# Side-chain swaps in a minibinder against a bacterial flavoprotein

The target is a bacterial flavoprotein, and the sequence used here may be a single domain of it. Its binding site is made of helices and adjoining loops that carry a mix of hydrophobic and charged side chains.

Target sequence: MSTQQPDAPHQAFQNIHTDFKEFKGTLLSSKDIKNFDFKDKNVAVIGIDQDTATQLNHISQHAQQVAVFQIQPHFVLPKTERFIHKLIEHPLVIKNRRLFNNRIKSLLALRFLEDQVKDTWLKHLLMPNTAIQNKIFLKSDHYYLALQRPNCTLVTWPIMKVHSHEIQAINNHLYPCDVIIHHVKTP

The starting design is a 63-residue minibinder that meets the site with two helices.

Starting sequence: METEEEYEKKRKKRLKKFIDEIIEELKEEMEEEAKKYGDEEFSKVAKKFLRALKKELLEVIEN

Predicted structure:
């Protein structure tokens, strides 16, 4: 177990290609989430983008199970940061936006993670890489809450193979799935 | 073997150090920016913001 904030995934391989040829269930893009009925489905979310971060709470409320295959941890902010909302929108702050950009948002995202996730191991798995240059900040009030639901599992092992009705991780664990929500990102 | 409590204590210590370093960097940069443009209002706003942000971050980590 790592005792440091990781600059890279401690157990994950970020570049494994995923092939869906054998999958017999429904393959959704993250853009189609709102129109799909997840009731009683085993859902796999492969990679997180803004759409899936926003919708994960809804998905996990209706699905039988959700497996979230994290390619990389993300910086996540609440939609409204009330503590500094007035300050960020101050005209002098807006004028000097370059000073407030990634570093302040990084600190706020780390605060949000620390506030929302109490389990030490889960916090470790969700800790974003603070050293990357072009940070992307997702906005979701309920992303971390959804990940902590009993029917929602964070998977940090790379995918080995997608079978007809399940996903096999490289540690040979099998995740039954009826629906795959897929968004491919470069690391 | 390290206990969960020992791991959490080390994680919090490292996070506090990271926060301190970033806050000090931002403070220096914002003070330099304020001097460069003669903007005392920005200097006051930035100092207040960074002080409040640091306090909030440290409180969340300790709880």

All structures and binding outcomes described here come from computation, not from measurement. Each candidate makes one or two swaps in the binder and is compared with the baseline, meaning the best design up to that point.

Candidate 1. R11I ranks far lower than the starting design and is not kept. Binder Arg11, on helix 1, forms a salt bridge with target Glu114 and rests against target Lys123, despite their shared positive charge. Isoleucine is short, branched and uncharged, so it cannot make that bridge. The variant cannot be placed on the target with confidence, which leaves the lost bridge as an inferred cause.

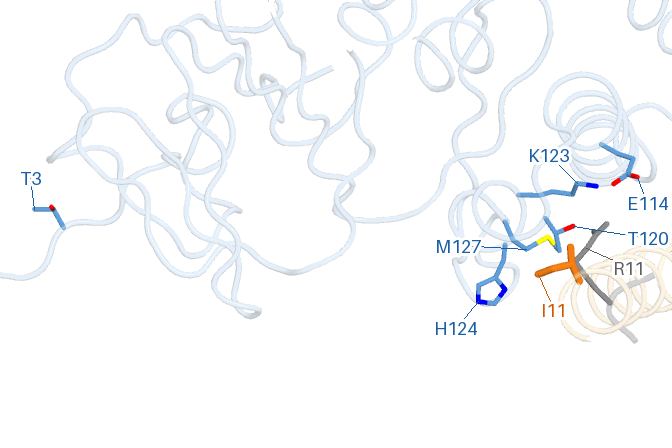
R11I near target Glu114, Thr120 and Lys123, with the old side chain in gray, the new one in orange and target residues in blue. The close-ups each come from a single predicted structure, whose polar contacts are dashed; a bond that most other predictions lack is treated as absent in the text.

Candidate 2. Y7F is favored by the calculation and becomes the baseline. Binder Tyr7, on helix 1, lies against target Thr120 and hydrogen bonds to target His124. Phenylalanine gives up the hydroxyl and its hydrogen bond, but the ring now packs with target Thr120, Trp121 and His124 together. This patch seems better suited to broad contact with a nonpolar ring than to the one polar bond.

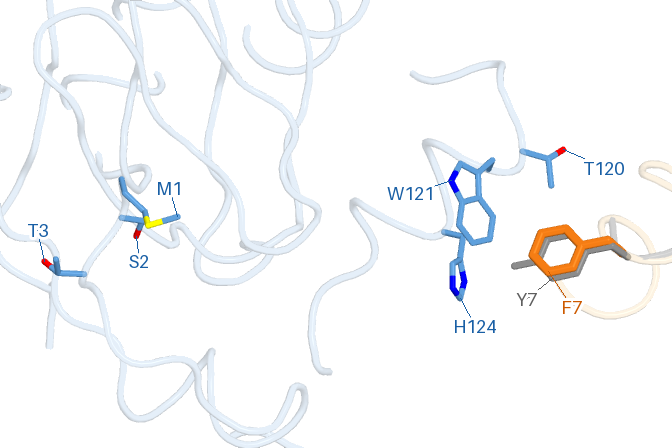
Y7F with target Thr120, Trp121 and His124.

Candidate 3. With E8H and I23V, the design is expected to be a much weaker binder, and neither helix 1 swap is kept. Binder Glu8 forms a salt bridge with target Lys123, although it also sits near the like charge of target Glu114. Histidine retains the hydrogen bond and packing that glutamate has with target Thr120, but loses the bridge. At binder position 23, the shorter valine hardly reaches target Leu107, which isoleucine contacts well. Elsewhere, binder Leu53 picks up target Leu107 and binder Val60 loses target Arg111. Either swap, or both, could account for the drop.

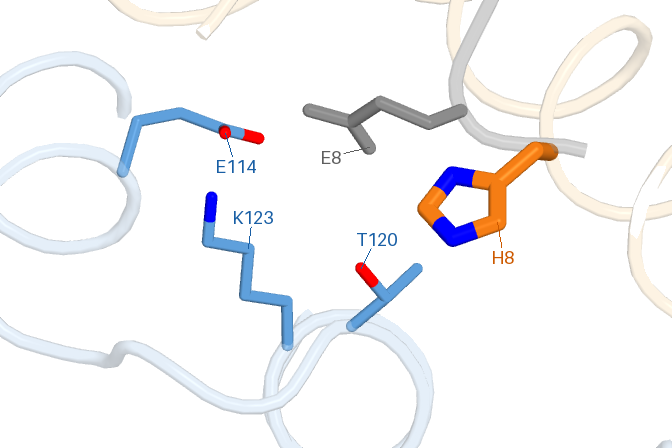
E8H with target Glu114, Thr120 and Lys123.

Candidate 4. L53F ranks about level with the baseline, which stays as it is. Binder Leu53, on helix 2, only grazes target Leu87, Leu107 and Leu108. The larger phenylalanine settles against target Ile84, Ile104, Leu107 and Leu108. An aromatic ring is a reasonable match for this hydrophobic surface, and the contacts do not explain why the added packing brings no gain.

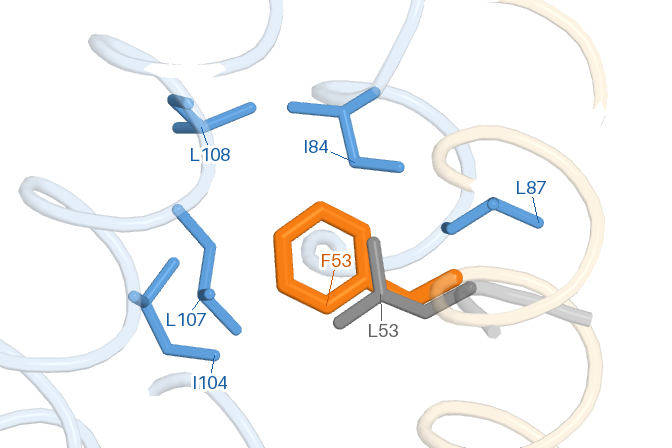
L53F among target Ile84, Leu87, Ile104, Leu107 and Leu108.

Candidate 5. For L15Y the predicted effect is negative, so leucine stays. Binder Leu15, on helix 1, makes only glancing contact with target Leu110 and Glu114, while tyrosine presses against both. Binder Glu8 is no longer close to the like charge of target Glu114, but binder Ile23 loses its contact with target Leu107. The bulky ring may shift the seating of helix 1, gaining local contact at the expense of packing farther along.

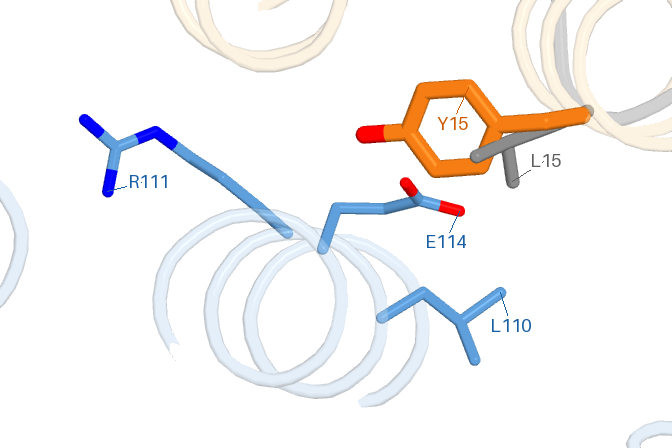
L15Y with target Leu110, Arg111 and Glu114.

Candidate 6. E29K makes the design less likely to bind, by the model, and is dropped. Binder Glu29, on helix 1, forms a salt bridge with target Arg103. Lysine loses that bridge and merely brushes target Leu99, and binder Ile22 also stops packing against the arginine. The likely reason is that a positive side chain is a poor partner for this positive part of the target.

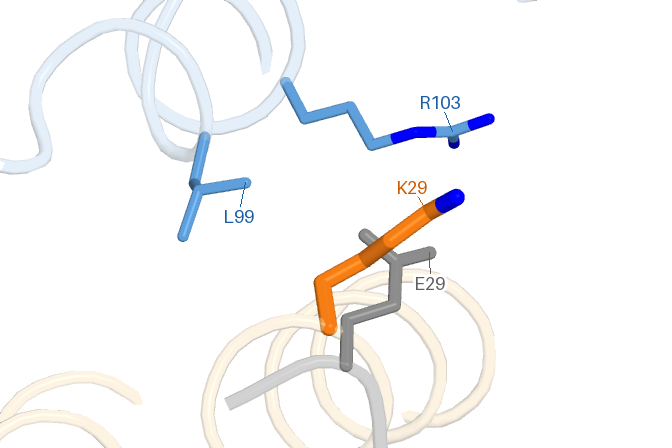
E29K with target Leu99 and Arg103.

Candidate 7. E8K and R11H together are strongly disfavored by the calculation, and the baseline is unchanged. Before the swaps, binder Glu8 pairs with target Lys123 and binder Arg11 with target Glu114. Lysine reverses the first charge, and histidine replaces the second with a shorter, mostly neutral side chain. No reliable bound arrangement emerges. Disrupting both salt bridges is a plausible cause, though the share of each swap is unknown.

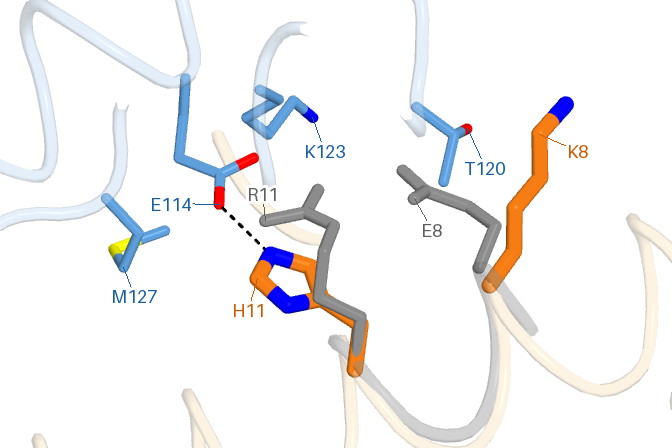
E8K and R11H with target Glu114, Thr120, Lys123 and Met127.

Candidate 8. I22Q with L26K is expected to give a stronger binder, and both helix 1 swaps join Y7F in the baseline. Binder Gln22 keeps the packing that isoleucine has with target Arg103 and Leu107 and adds a hydrogen bond to Arg103. Binder Leu26 lies against target Phe100, Arg103 and Ile104. Lysine trades Phe100 for target Leu99, and it hydrogen bonds to target Asn101 and to the backbone of target Arg98 and Leu99. Binder Asp39 also gains a salt bridge with target Arg98, while binder Glu25 and Phe49 gain packing with target Arg103 and Leu99, respectively. Long side chains with polar tips probably suit this region because they can pack and hydrogen bond at once, but neither swap can be credited alone.

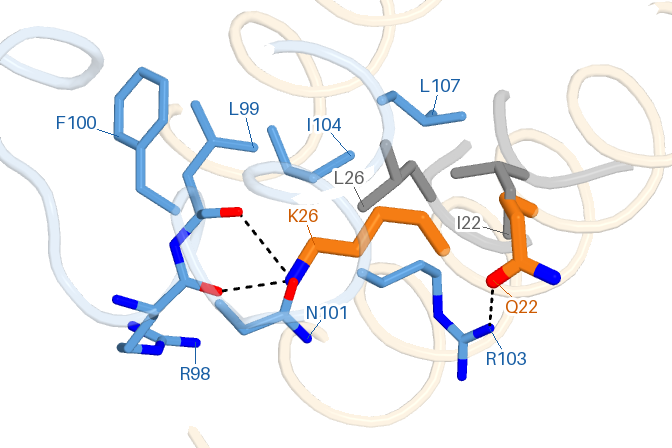
I22Q and L26K with target Arg98, Leu99, Asn101, Arg103 and Leu107.

Candidate 9. R11K has a large negative predicted effect and is not carried forward. Lysine preserves the charge with which binder Arg11 bridges to target Glu114, yet the model finds no dependable placement for the variant. Taken with the isoleucine and histidine candidates, this suggests that positive charge alone is not enough. The position may need the reach of arginine and its flat guanidinium group, which can offer a carboxylate paired hydrogen bonds.

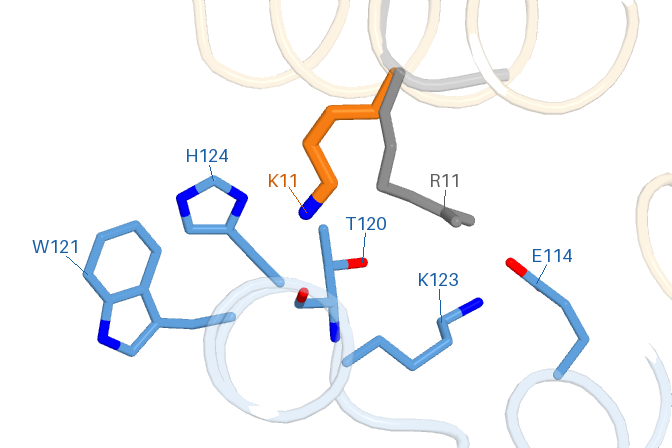
R11K, with the variant overlaid on the earlier design's pose, beside target Glu114, Thr120 and Lys123.

Candidate 10. E56D ranks higher and is added to the baseline. Binder Glu56, on helix 2, forms a salt bridge with target Arg111 and packs with target Phe83, Leu87 and Arg111. Aspartate, one methylene shorter, keeps the bridge and the Leu87 contact but sheds the rest. The contacts alone do not explain the gain. One possibility is that a less flexible side chain gives up less freedom in making the same bridge.

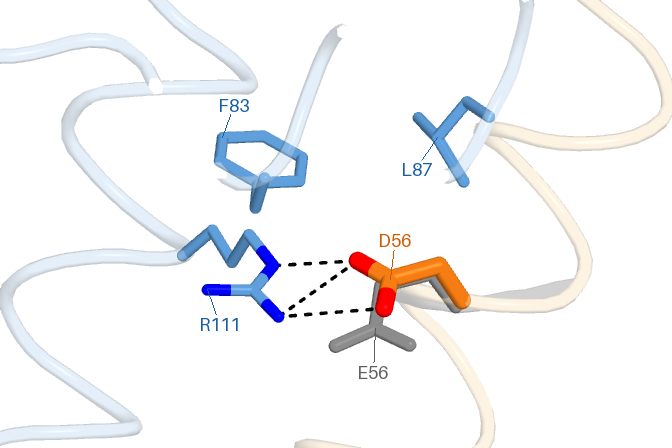
E56D with target Phe83, Leu87 and Arg111.

Candidate 11. The M30Y variant is far less likely to bind, by the model, so methionine is retained. In the baseline, binder Met30 on helix 1 has only marginal contact with target Arg98. With tyrosine the modelled complex is too uncertain to read contacts from. Losing so light a contact hardly explains the result, and it may be that the rigid ring does not fit beside the target loop where a flexible methionine does.

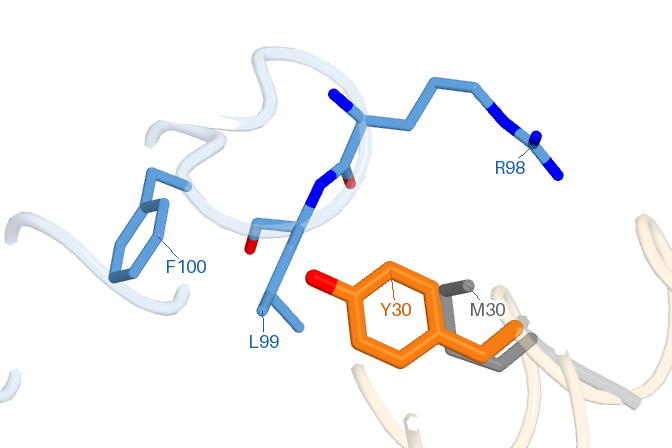
M30Y, with the variant overlaid on the earlier design's pose, beside target Arg98, Leu99 and Phe100.

Candidate 12. The predicted effect of I19T is roughly neutral, and the swap is not adopted. Binder Ile19, on helix 1, skims target Leu107, whereas threonine packs against it. Binder Leu15 and Lys48 gain contact with target Leu110 and Ile88, respectively, while binder Val60 loses target Asp115 and binder Ile61 loses target Glu114. These gains and losses may cancel out.

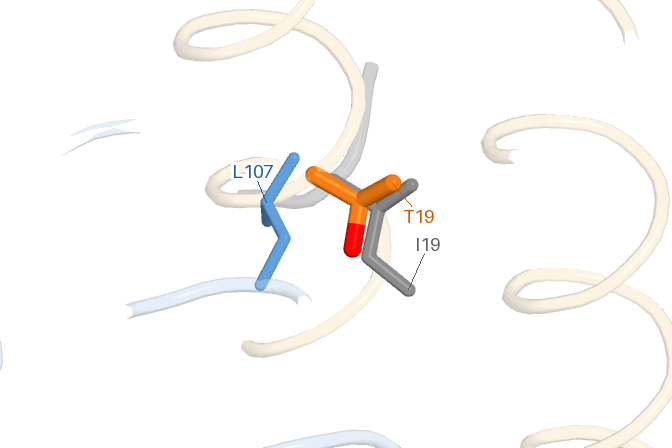
I19T beside target Leu107.

Candidate 13. F18Y with V45A is neither favored nor disfavored, and the baseline stands. On helix 1, binder Tyr18 covers target Leu107, Leu110 and Thr130, as phenylalanine does. On helix 2, binder Ala45 keeps valine's contact with target His90 but no longer reaches target Val93. Binder Lys48 gains a salt bridge with target Glu89, and binder Leu50 meets target Leu99 and Ile104. The ring appears to do the same job either way, and the new contacts may offset the smaller alanine.

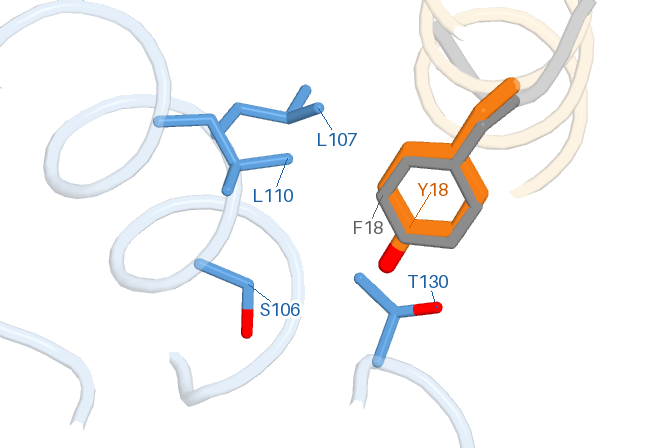
F18Y with target Ser106, Leu107, Leu110 and Thr130.

Candidate 14. Q22E is expected to bind about as well as the baseline, so glutamine remains. Both side chains at binder position 22 lie against target Arg103 and Leu107, and glutamate turns the hydrogen bond with Arg103 into a salt bridge. That arginine already pairs with binder Glu29, which may be why another negative charge adds little.

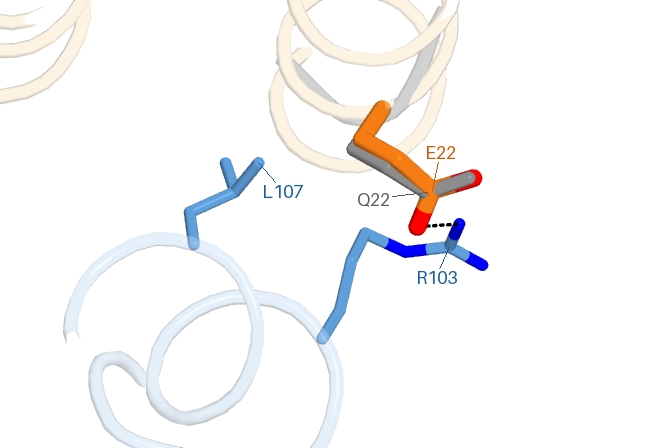
Q22E with target Arg103 and Leu107.

Candidate 15. D56P ranks far lower and is discarded. Binder Asp56 bridges to target Arg111 and contacts target Leu87, whereas proline touches only target Phe83. The changes spread: binder Glu29 loses its hydrogen bond to target Asn101, binder Val45 leaves target His90, binder Phe49 exchanges target Ile88 for Ile104, and binder Phe42 gains target Leu99. Proline lacks both the charge of the two acids seen here and the backbone NH that a helix relies on. The lost bridge and a distorted helix 2 may therefore both contribute.

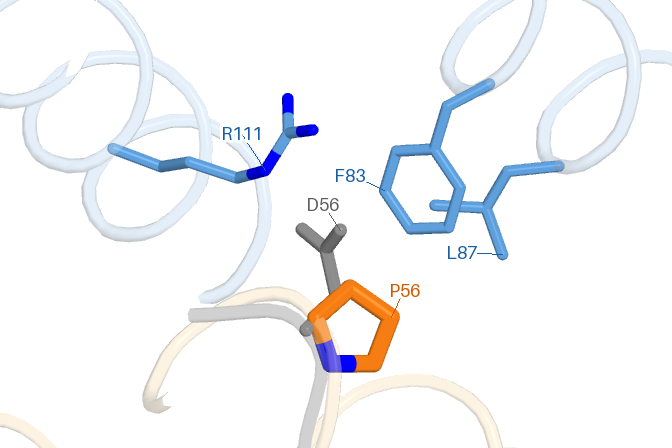
D56P with target Phe83, Leu87 and Arg111.

Candidate 16. K17A with F18Y leaves the ranking essentially unchanged, and neither swap is kept. Binder position 17, on helix 1, has no consistent contact with the target as either lysine or alanine. Binder Tyr18 again matches phenylalanine against target Leu107, Leu110 and Thr130. The result fits an interface that is nearly the same as before, with room for the added hydroxyl.

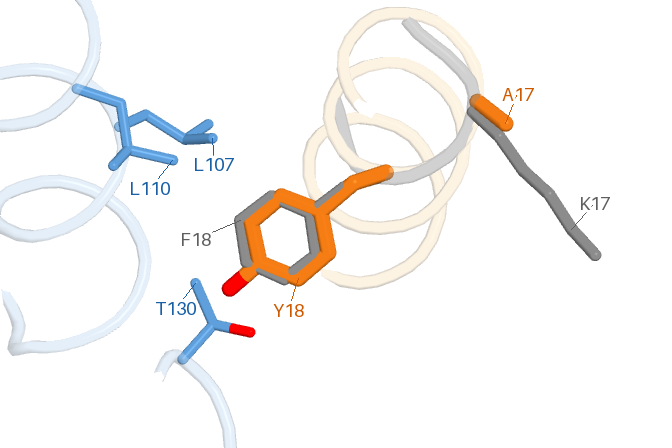
K17A and F18Y with target Leu107, Leu110 and Thr130.

Candidate 17. L53F, now made on the updated baseline, is about as likely to bind as that design, by the model, and is not adopted. Here binder Leu53 already sits against target Phe83, Leu87 and Ile104. Phenylalanine keeps these contacts and extends to target Leu107 and Leu108. As in candidate 4, wider hydrophobic contact brings no clear benefit, which suggests that leucine is sufficient.

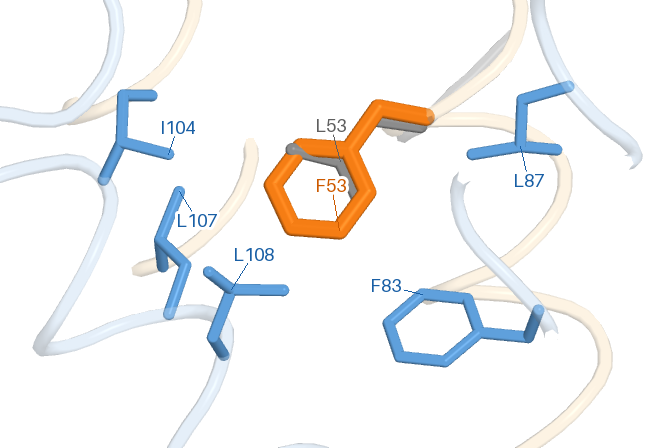
L53F among target Phe83, Leu87, Ile104, Leu107 and Leu108.

Candidate 18. I61V has no appreciable predicted effect, and isoleucine stays. Binder Ile61, near the end of helix 2, rests against target Glu114, and valine does the same. The extra carbon of isoleucine appears to matter little for this contact.

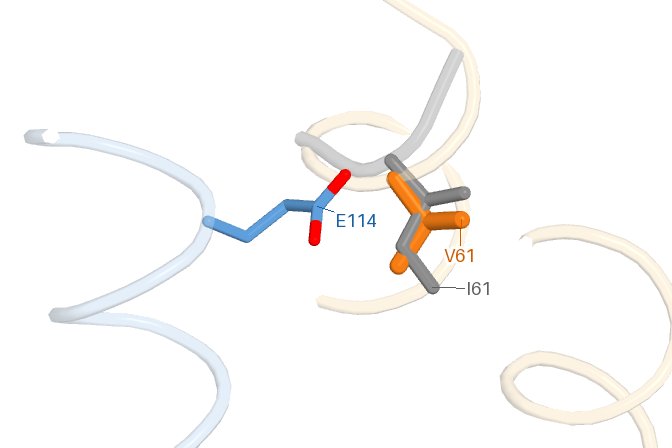
I61V beside target Glu114.

The best design overall is candidate 10, which carries Y7F, I22Q, L26K and E56D. It ranks far higher than the starting design, and its interface is predicted with confidence.

Final sequence: METEEEFEKKRKKRLKKFIDEQIEEKKEEMEEEAKKYGDEEFSKVAKKFLRALKKDLLEVIEN

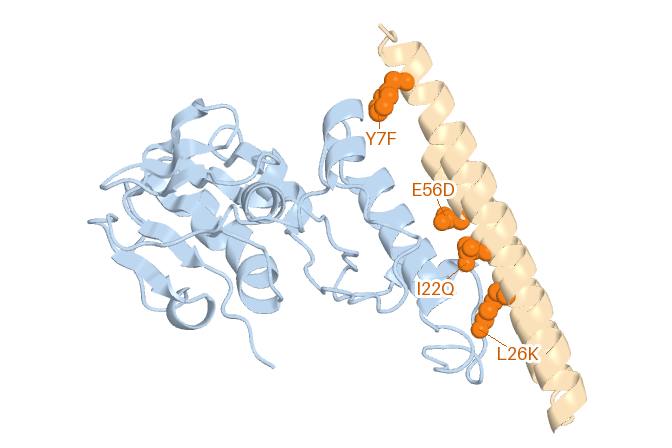
The whole final complex, with the target in pale blue, the binder in pale orange and the side chains that differ from the start as orange spheres.

## What the predictions favor for this target

The predictions favor a hydrophobic binding face bordered by well-matched polar groups. In the final model, binder Phe18, Ile23 and Leu57 gather around target Leu107, while binder Phe49 and Leu53 between them cover target Phe83, Leu87, Ile88, Leu99, Phe100 and Ile104. Binder position 7 does better with phenylalanine than with tyrosine against target Thr120, Trp121 and His124. Either ring appears to serve at binder position 18, and there is similar latitude for leucine or phenylalanine at 53, isoleucine or threonine at 19, and isoleucine or valine at 61.

Among the binder's charged positions, the calculation prefers arginine at 11 facing target Glu114, glutamate at 29 facing target Arg103, and an acid at 56 facing target Arg111, with aspartate ahead of glutamate. Near target Arg103 and the loop before it, it favors binder Gln22 and Lys26 as a pair over the original hydrophobic residues, and glutamate does about as well at 22. Keeping binder Glu8 and Ile23 is the cautious choice, since they are changed only in double swaps that rank far lower.

The predictions argue against replacing binder Arg11, even with lysine, against reversing the charge at binder position 29, and against proline at 56. They also disfavor tyrosine at binder positions 15 and 30, where the existing side chains touch the target only lightly and a bulky ring makes the design rank lower.